User: What surface of the target does this minibinder cover?

The target is an RNA pseudouridylate synthase from Bacillota: MNMLNKIKTIRCNNNLVYVVLKQDMEIQQFYEVFYISKNRQKLFNINADTILYANKTYTITTRRKNEHIQTSPHGIEIVYEDDICLIVNKPTNLLIHDDGTSPDTLCSRVNFYTLCNNYKFFAYPIHRIDKETSGLVFFVKHPFFHSFFDHQIQEHIIKKQYLGVVQGTFPYRHKHIEKPISRDRHDAKKMIVSNKGKTAITDIYKVTTKDHYSLLSIGIKTGRKHQIRTHLKYIGYPIVNDPLYGHILDNRKLLLESYAIDFYHPLENRFIHIQAPIDPRFKPFSHIDLTSTIKMPLHKTHQK

The starting binder is: MKTEAEALAELRRARDELRRELREVPDDPARREARENVRLIAAYFDALEKHGEPLSANPRSYERGRRLLRELRAAG

Co-folded model of the target and the binder:
Amino acid sequence: MNMLNKIKTIRCNNNLVYVVLKQDMEIQQFYEVFYISKNRQKLFNINADTILYANKTYTITTRRKNEHIQTSPHGIEIVYEDDICLIVNKPTNLLIHDDGTSPDTLCSRVNFYTLCNNYKFFAYPIHRIDKETSGLVFFVKHPFFHSFFDHQIQEHIIKKQYLGVVQGTFPYRHKHIEKPISRDRHDAKKMIVSNKGKTAITDIYKVTTKDHYSLLSIGIKTGRKHQIRTHLKYIGYPIVNDPLYGHILDNRKLLLESYAIDFYHPLENRFIHIQAPIDPRFKPFSHIDLTSTIKMPLHKTHQK
Amino acid sequence: MKTEAEALAELRRARDELRRELREVPDDPARREARENVRLIAAYFDALEKHGEPLSANPRSYERGRRLLRELRAAG
């Protein structure tokens, strides 16, 4: 897959974007290549009138939004960083966005980092993981590319992989769950499987079973609130230490982690695989050395 | 593999080095923004130390601070 087949080269330097096209196009067609809406186009200025010509270098400048951003003086664990992307390893029990309960969030920590490191723009996440869930969260550092990555989330081009631990011997080598999820009308903190809910698709692979626990590798196509936790509860295998859907067995916290992300990089014009170091709390549940890369098919081909 | 003590010592040396070298750079209006940028990187290292995050988890921060200092010294 080449998401930028009409682009010859693209670079980002000192917050400026330089692009060379393979073919002539109108400026609106150019913005469509990067999935930039008319409202967002106001943020950008291209040194061209109405037509961009093949093989000519165009410079795009970006206006700063006038916005207040909350910061929290707390470090972050960076797993991957370049000029447009920042992927961080979120600890358990930290919100991504302030919901009114705490100003200390992953976003406020990330933007303390961007402020202290003199970035021109604030970084924004393109997806979320639960407060209790640890692992990778993808931030965009440059506004020109935000819509391009949003499109990848929306069209399921970005692939996300999780590790999870459940009690017992998980009875499947592979389990596909396609059950809609909605809010639980009887408990405002929970989600449930409901036919009137939103589509949710989860694929689960058993990695190993050790001492009556199973380590699972989990791929999701959709990103619904509590999706993995709700689906695993639904089939009778709640995640270990889940305070809402299971039982607290010890102080290791929720044993669910976003450990790998695959995405298309517009500057490198290829897919990139990023894998976090596996949190040591997973070591007791595997015969396998978890410091090595764990691979799985993220999604099997659906009905053809 | 670095121990926790070795990682902390590395972080402290990097921060202290940035702060020490910054004191040697003239404090004038032409350098004010660049000096503030170096100060902010050192402040970020304070946050890393306070919360136990290693410098190796933030490899670009130290390199950026060093580059800014070289640019400030070369301008003199």

Expert: It covers the target's stretch from H74 to D83, which includes several acidic residues, a helix bearing F112, Y113, C116 and N117, and the following loop residues N118 and Y119. The binder uses its second and third helices and the loop between them. All structures and binding effects here are model predictions, not experimental findings.

User: After N37D/L40V/A57E/R64Q, does binding go down?

Expert: Yes, predicted binding falls sharply, with no reliable bound arrangement. In the starting binder, N37 hydrogen-bonds to target N118, L40 touches target C116, A57 rests against target E77, and R64 bonds to the backbone of target N117. A glutamate at 57 may repel E77, though any of the replacements could contribute.

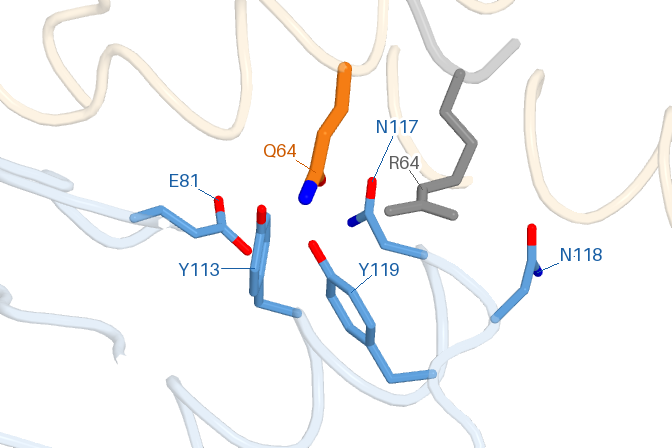
R64Q overlaid on the earlier pose near target E81, Y113 and N117 to Y119, with the old side chain gray, the new one orange and target residues blue. These views use one predicted model apiece and draw its polar contacts as dashes; a bond that most other predictions lack is treated as absent in the text.

User: Up, down or flat: how does A47L/R64F/L68Q affect binding?

Expert: Far down, in the prediction. Binder A47 originally meets target H74, R64 lies against target N117 and Y119, and L68 grazes target N118. Phenylalanine cannot supply arginine's side-chain hydrogen bond, which may matter, but the mutant's placement is uncertain.

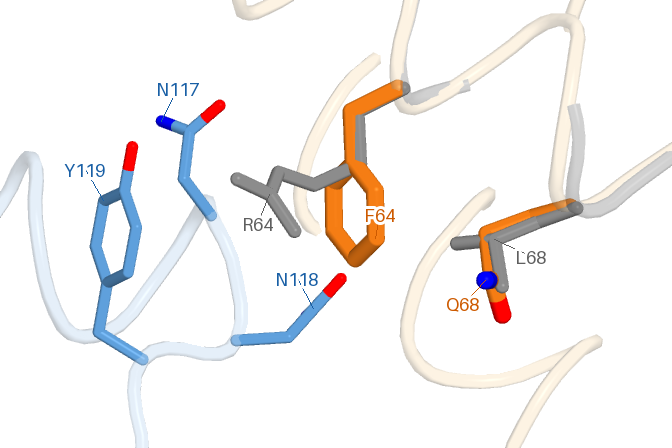
R64F/L68Q overlaid on the earlier pose beside target N117, N118 and Y119.

User: Is L40Y/Y44F/L48H/R60K a stronger or weaker binder than the running best?

Expert: Much weaker, as modelled, with no dependable pose. Binder Y44 normally nestles among target G75, F112, Y113 and C116 and hydrogen-bonds to the backbone of I76. Phenylalanine keeps the ring but lacks the hydroxyl. Shortening binder R60 to lysine might also disturb its salt bridge with target D83.

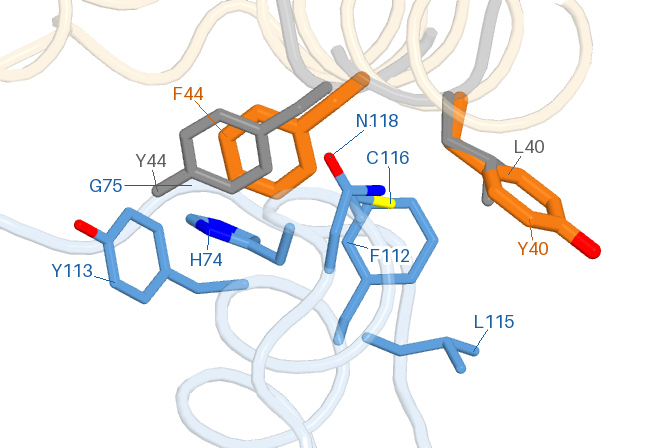
Y44F/L40Y overlaid on the earlier pose near target G75, F112, Y113 and C116.

User: Would N37Y/L40P/I41E/H51E be a gain or a loss?

Expert: A large predicted loss, leaving the new contacts unresolved. The mutant replaces binder N37 and H51, which hydrogen-bond to target N118 and H74 respectively. It also puts proline in the second helix, where it could distort the backbone supporting both.

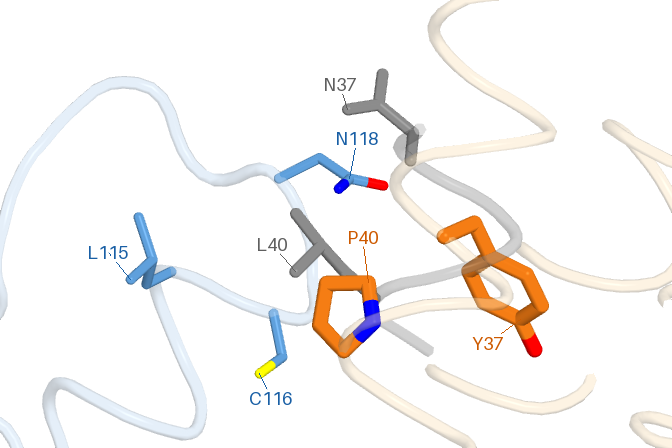
L40P/N37Y overlaid on the earlier pose beside target L115, C116 and N118.

User: Relative to the running best, is L48M/R60Y/R64M tighter or looser?

Expert: Far looser by prediction, with no clear placement. Binder L48 only brushes the target, whereas R60 pairs with target D83 and R64 bonds to target N117. Removing both positive charges near an acidic stretch is a plausible cause.

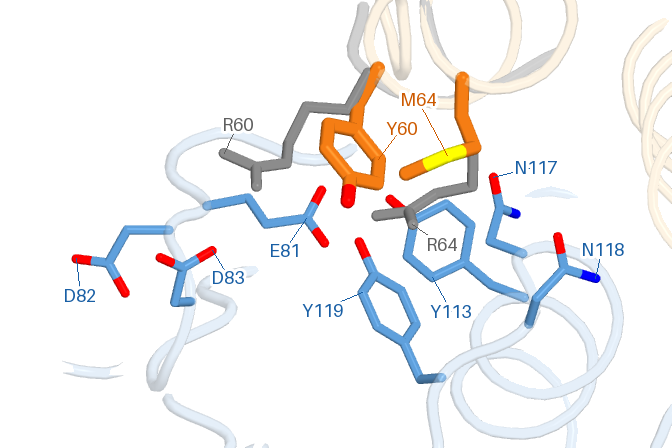
R60Y/R64M overlaid on the earlier pose near target E81, D82, D83, N117 and Y119.

User: Does binding drop with Y44F/L48E/A57L?

Expert: Yes, computed binding drops steeply, and the pose becomes uncertain. Binder position 44 again loses the hydroxyl that bonds to target I76, while 48 acquires a charge near target G75 and I76, and 57 grows beside target E77. Their effects cannot be separated.

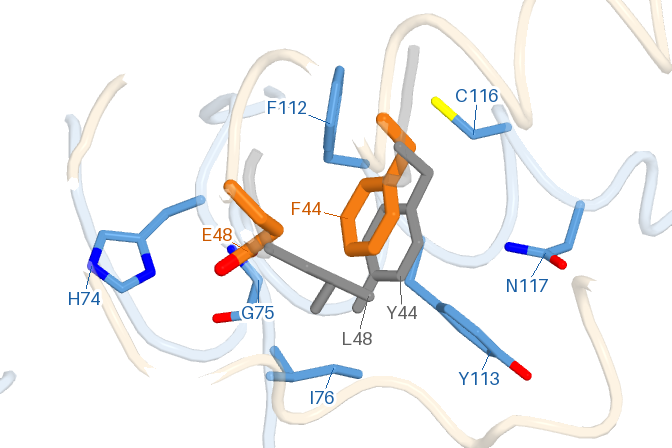
Y44F/L48E overlaid on the earlier pose near target G75, I76, F112 and Y113.

User: Is binding up, down or flat with I41H/A57Q/R60N?

Expert: Down by a wide predicted margin, without a trustworthy pose. Binder I41 originally skims target C116 to N118, and A57 touches target E77. The clearest chemical change is at binder 60, where a short, neutral asparagine cannot form the salt bridge to target D83.

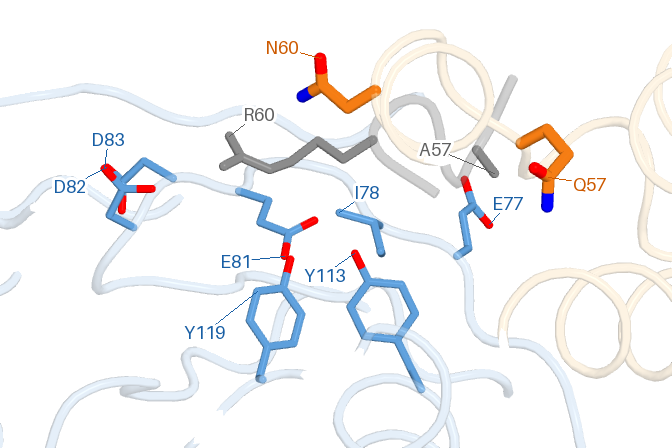
R60N/A57Q overlaid on the earlier pose near target E77, I78, E81 and D83.

User: Does L40K/A47L/E53N make a stronger or weaker binder?

Expert: A much weaker one is predicted, with no settled interface. Replacing binder E53 removes a negative charge near target E77, which sounds helpful. However, lysine puts a charge where binder L40 meets target C116, and leucine at 47 may crowd target H74.

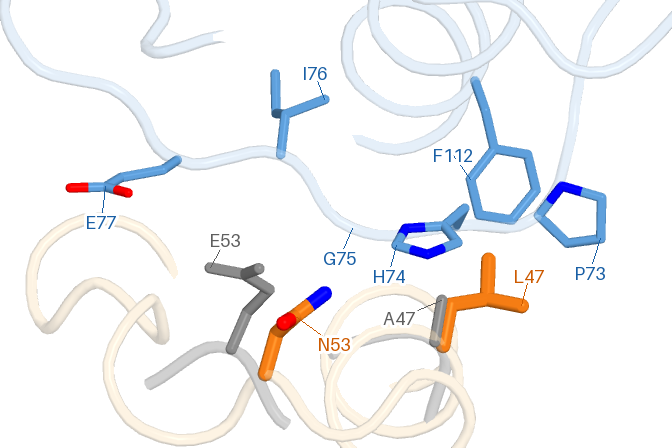
E53N/A47L overlaid on the earlier pose beside target P73 to E77 and F112.

User: Is Y44S/N58I/R60P a gain or a loss?

Expert: A heavy loss in modelled binding, and the mutant cannot be placed reliably. Serine is probably too small to fill binder Y44's space, and isoleucine cannot reproduce binder N58's hydrogen bond to the target I76 backbone. Proline at 60 also removes the charge that pairs with target D83.

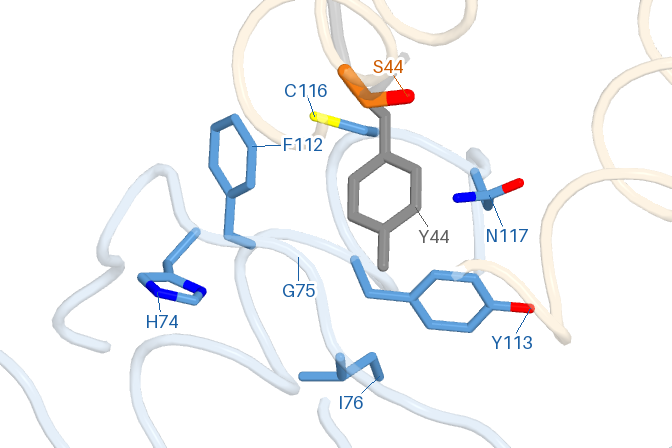
Y44S overlaid on the earlier pose near target G75, I76, F112, Y113 and C116.

User: Is A43F tighter or looser than the running best?

Expert: Tighter, as predicted, so it replaces the starting design as the running best. Alanine at binder 43 has no lasting target contact, whereas phenylalanine reaches target F112. This lone replacement probably helps by burying nonpolar surface between the rings. Binder A47 also shifts from target H74 to F112, H51 gains a hydrogen bond to the target P73 backbone, and binder E53 no longer sits close to target E77.

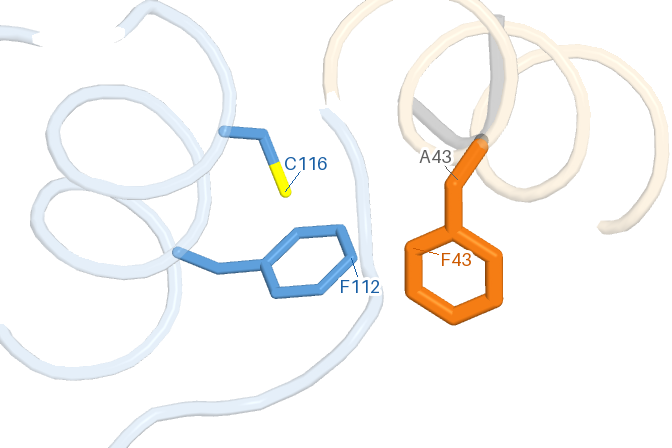
A43F beside target F112 and C116.

User: With N37Q/E53Q/L68Y added, does binding go down?

Expert: No, predicted binding goes up instead, and all three join A43F in the running best. Binder Q37 keeps a hydrogen bond to target N118, though N37's backbone bond disappears. Where E53 only grazes target G75, neutral Q53 rests against it and bonds to its backbone. Binder Y68 turns leucine's glancing contact with target N118 into a hydrogen bond, and binder A57 regains a backbone bond with target I78. The added bonds may explain the gain, but no replacement earns individual credit.

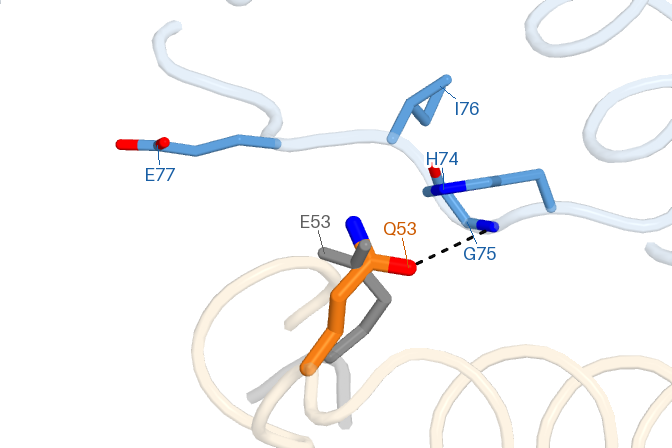
E53Q beside target H74, G75, I76 and E77.

User: Up, down or flat for S56F/A57M/Y62L/G76A?

Expert: Up, by prediction, and all four carry forward. Binder S56 has no persistent contact, but F56 lies across target G75, I76 and E77. Meanwhile, M57 gives up alanine's contact with target E77 and its backbone bond to I78. Binder N58 switches its hydrogen bonding from target I76 to E81 and Y113, and binder H51 recovers the target P73 bond, which is absent in the previous mutant. Binder positions 62 and 76 make no steady contact before or after, so the rearranged loop is the likeliest explanation.

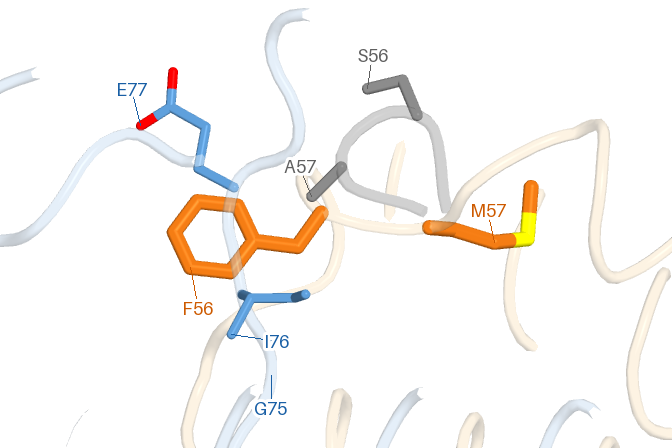
S56F/A57M beside target G75, I76 and E77, with the old binder overlaid on the new pose.

User: Is L40G/F43Y/L48E/Q53G stronger or weaker than this running best?

Expert: Far weaker in the model, with no convincing pose. The glycines remove the side chains through which binder L40 meets target C116 and Q53 meets target G75, and they may loosen the fold. Whether tyrosine at 43 suits target F112 remains open.

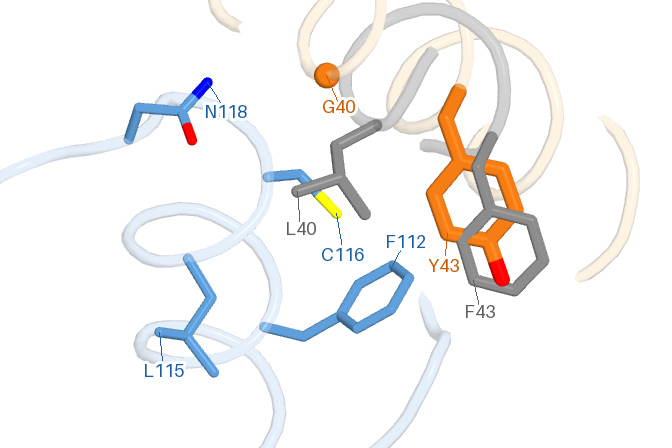
F43Y/L40G beside target F112, L115, C116 and N118.

User: Would F43I/H51L/N58M/Y68R bring a gain or a loss?

Expert: A large computed loss, with the interface undetermined. Leucine and methionine cannot reproduce the hydrogen bonds from binder H51 to target P73 and from binder N58 to target E81 and Y113. The rings facing target F112 and N118 also go, so several losses may add up.

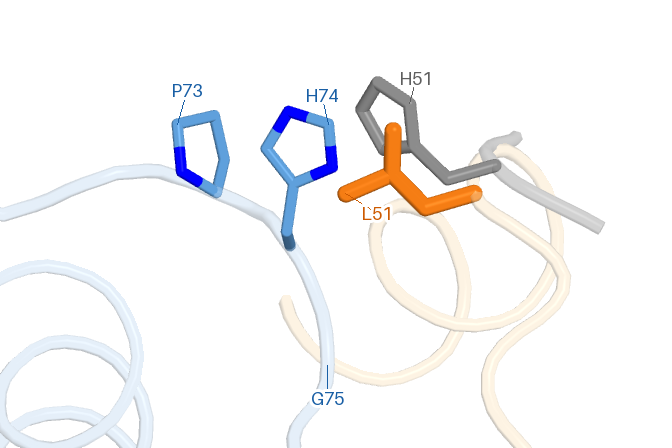
H51L overlaid on the earlier pose beside target P73, H74 and G75.

User: Does F56D bind more tightly or more loosely?

Expert: Much more loosely, the prediction says, and no reliable pose remains. Aspartate removes the ring covering target G75, I76 and E77. It probably adds a penalty too, by bringing negative charge near E77.

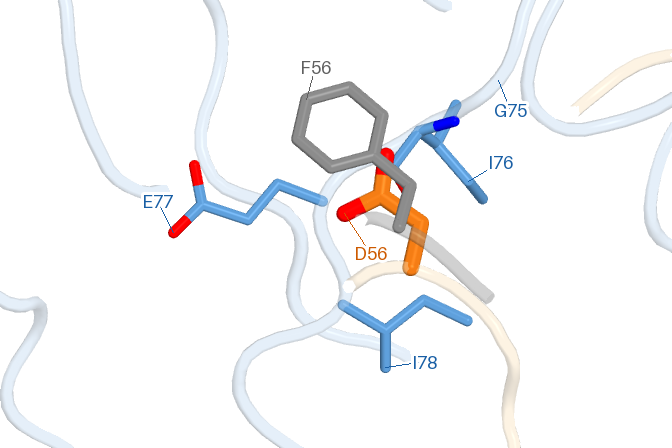
F56D beside target G75, I76, E77 and I78.

User: After Q37R/A47W/H51L/R64V, does binding fall?

Expert: Yes, expected binding falls a long way, and the placement is unclear. Tryptophan may not fit where binder A47 tucks against target P73 and F112. Valine lacks binder R64's reach and hydrogen bonds to target N117 and Y119, and the binder's partners for target N118 and H74 change as well.

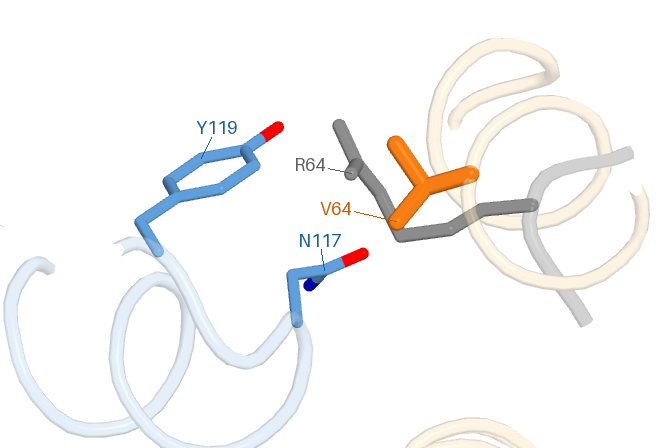
R64V beside target N117 and Y119.

User: Does F56S send binding up, down or leave it flat?

Expert: Down in the prediction, though less severely than F56D. Serine loses the ring's contacts with target G75 to E77, and the loop resumes its earlier pattern. Binder M57 touches target E77 and bonds to the I78 backbone, while binder N58 returns from target E81 and Y113 to I76. Binder H51 loses its bond to target P73. This suggests that F56 both supplies packing and holds the loop in its newer arrangement.

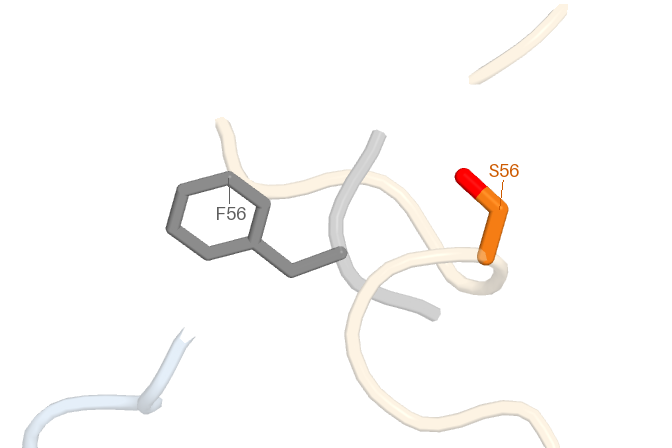
F56S with the old binder overlaid on the new pose and no target residue close enough to draw.

User: Which design is best overall?

Expert: The one carrying N37Q/A43F/E53Q/S56F/A57M/Y62L/L68Y/G76A. It is predicted to bind far better than the start, with a confidently modelled interface.

Its sequence is: MKTEAEALAELRRARDELRRELREVPDDPARREAREQVRLIAFYFDALEKHGQPLFMNPRSLERGRRYLRELRAAA

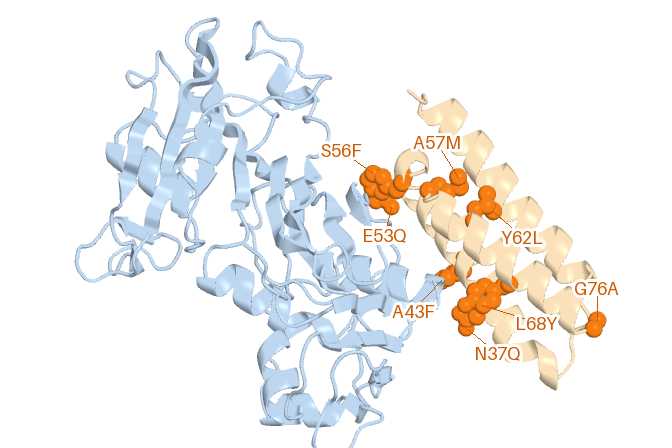
The final complex, with the target pale blue, the binder pale orange and side chains that differ from the start as orange spheres.

User: What does this target want from a binder?

Expert: The predictions favor aromatic packing surrounded by hydrogen bonds. The clearest evidence supports phenylalanine at binder 43, against target F112, and at binder 56, across target G75 to E77. Binder Y44, nonpolar L40 and small A47 complete the packing around target F112 and C116.

The polar preferences are less certain because those positions change only in groups. The favored binder offers Q37 and Y68 to target N118, H51 and Q53 to the target backbone at P73 and G75, and N58 to target E81 and Y113. Its R60 forms a salt bridge with target E81, while its S61 and R64 bond to target N117, with R64 also reaching target Y119.

The predictions argue against serine and especially aspartate at binder 56. More tentatively, they disfavor removing the arginines at 60 and 64, replacing Y44, enlarging A47, or putting proline, glycine or a charge at 40.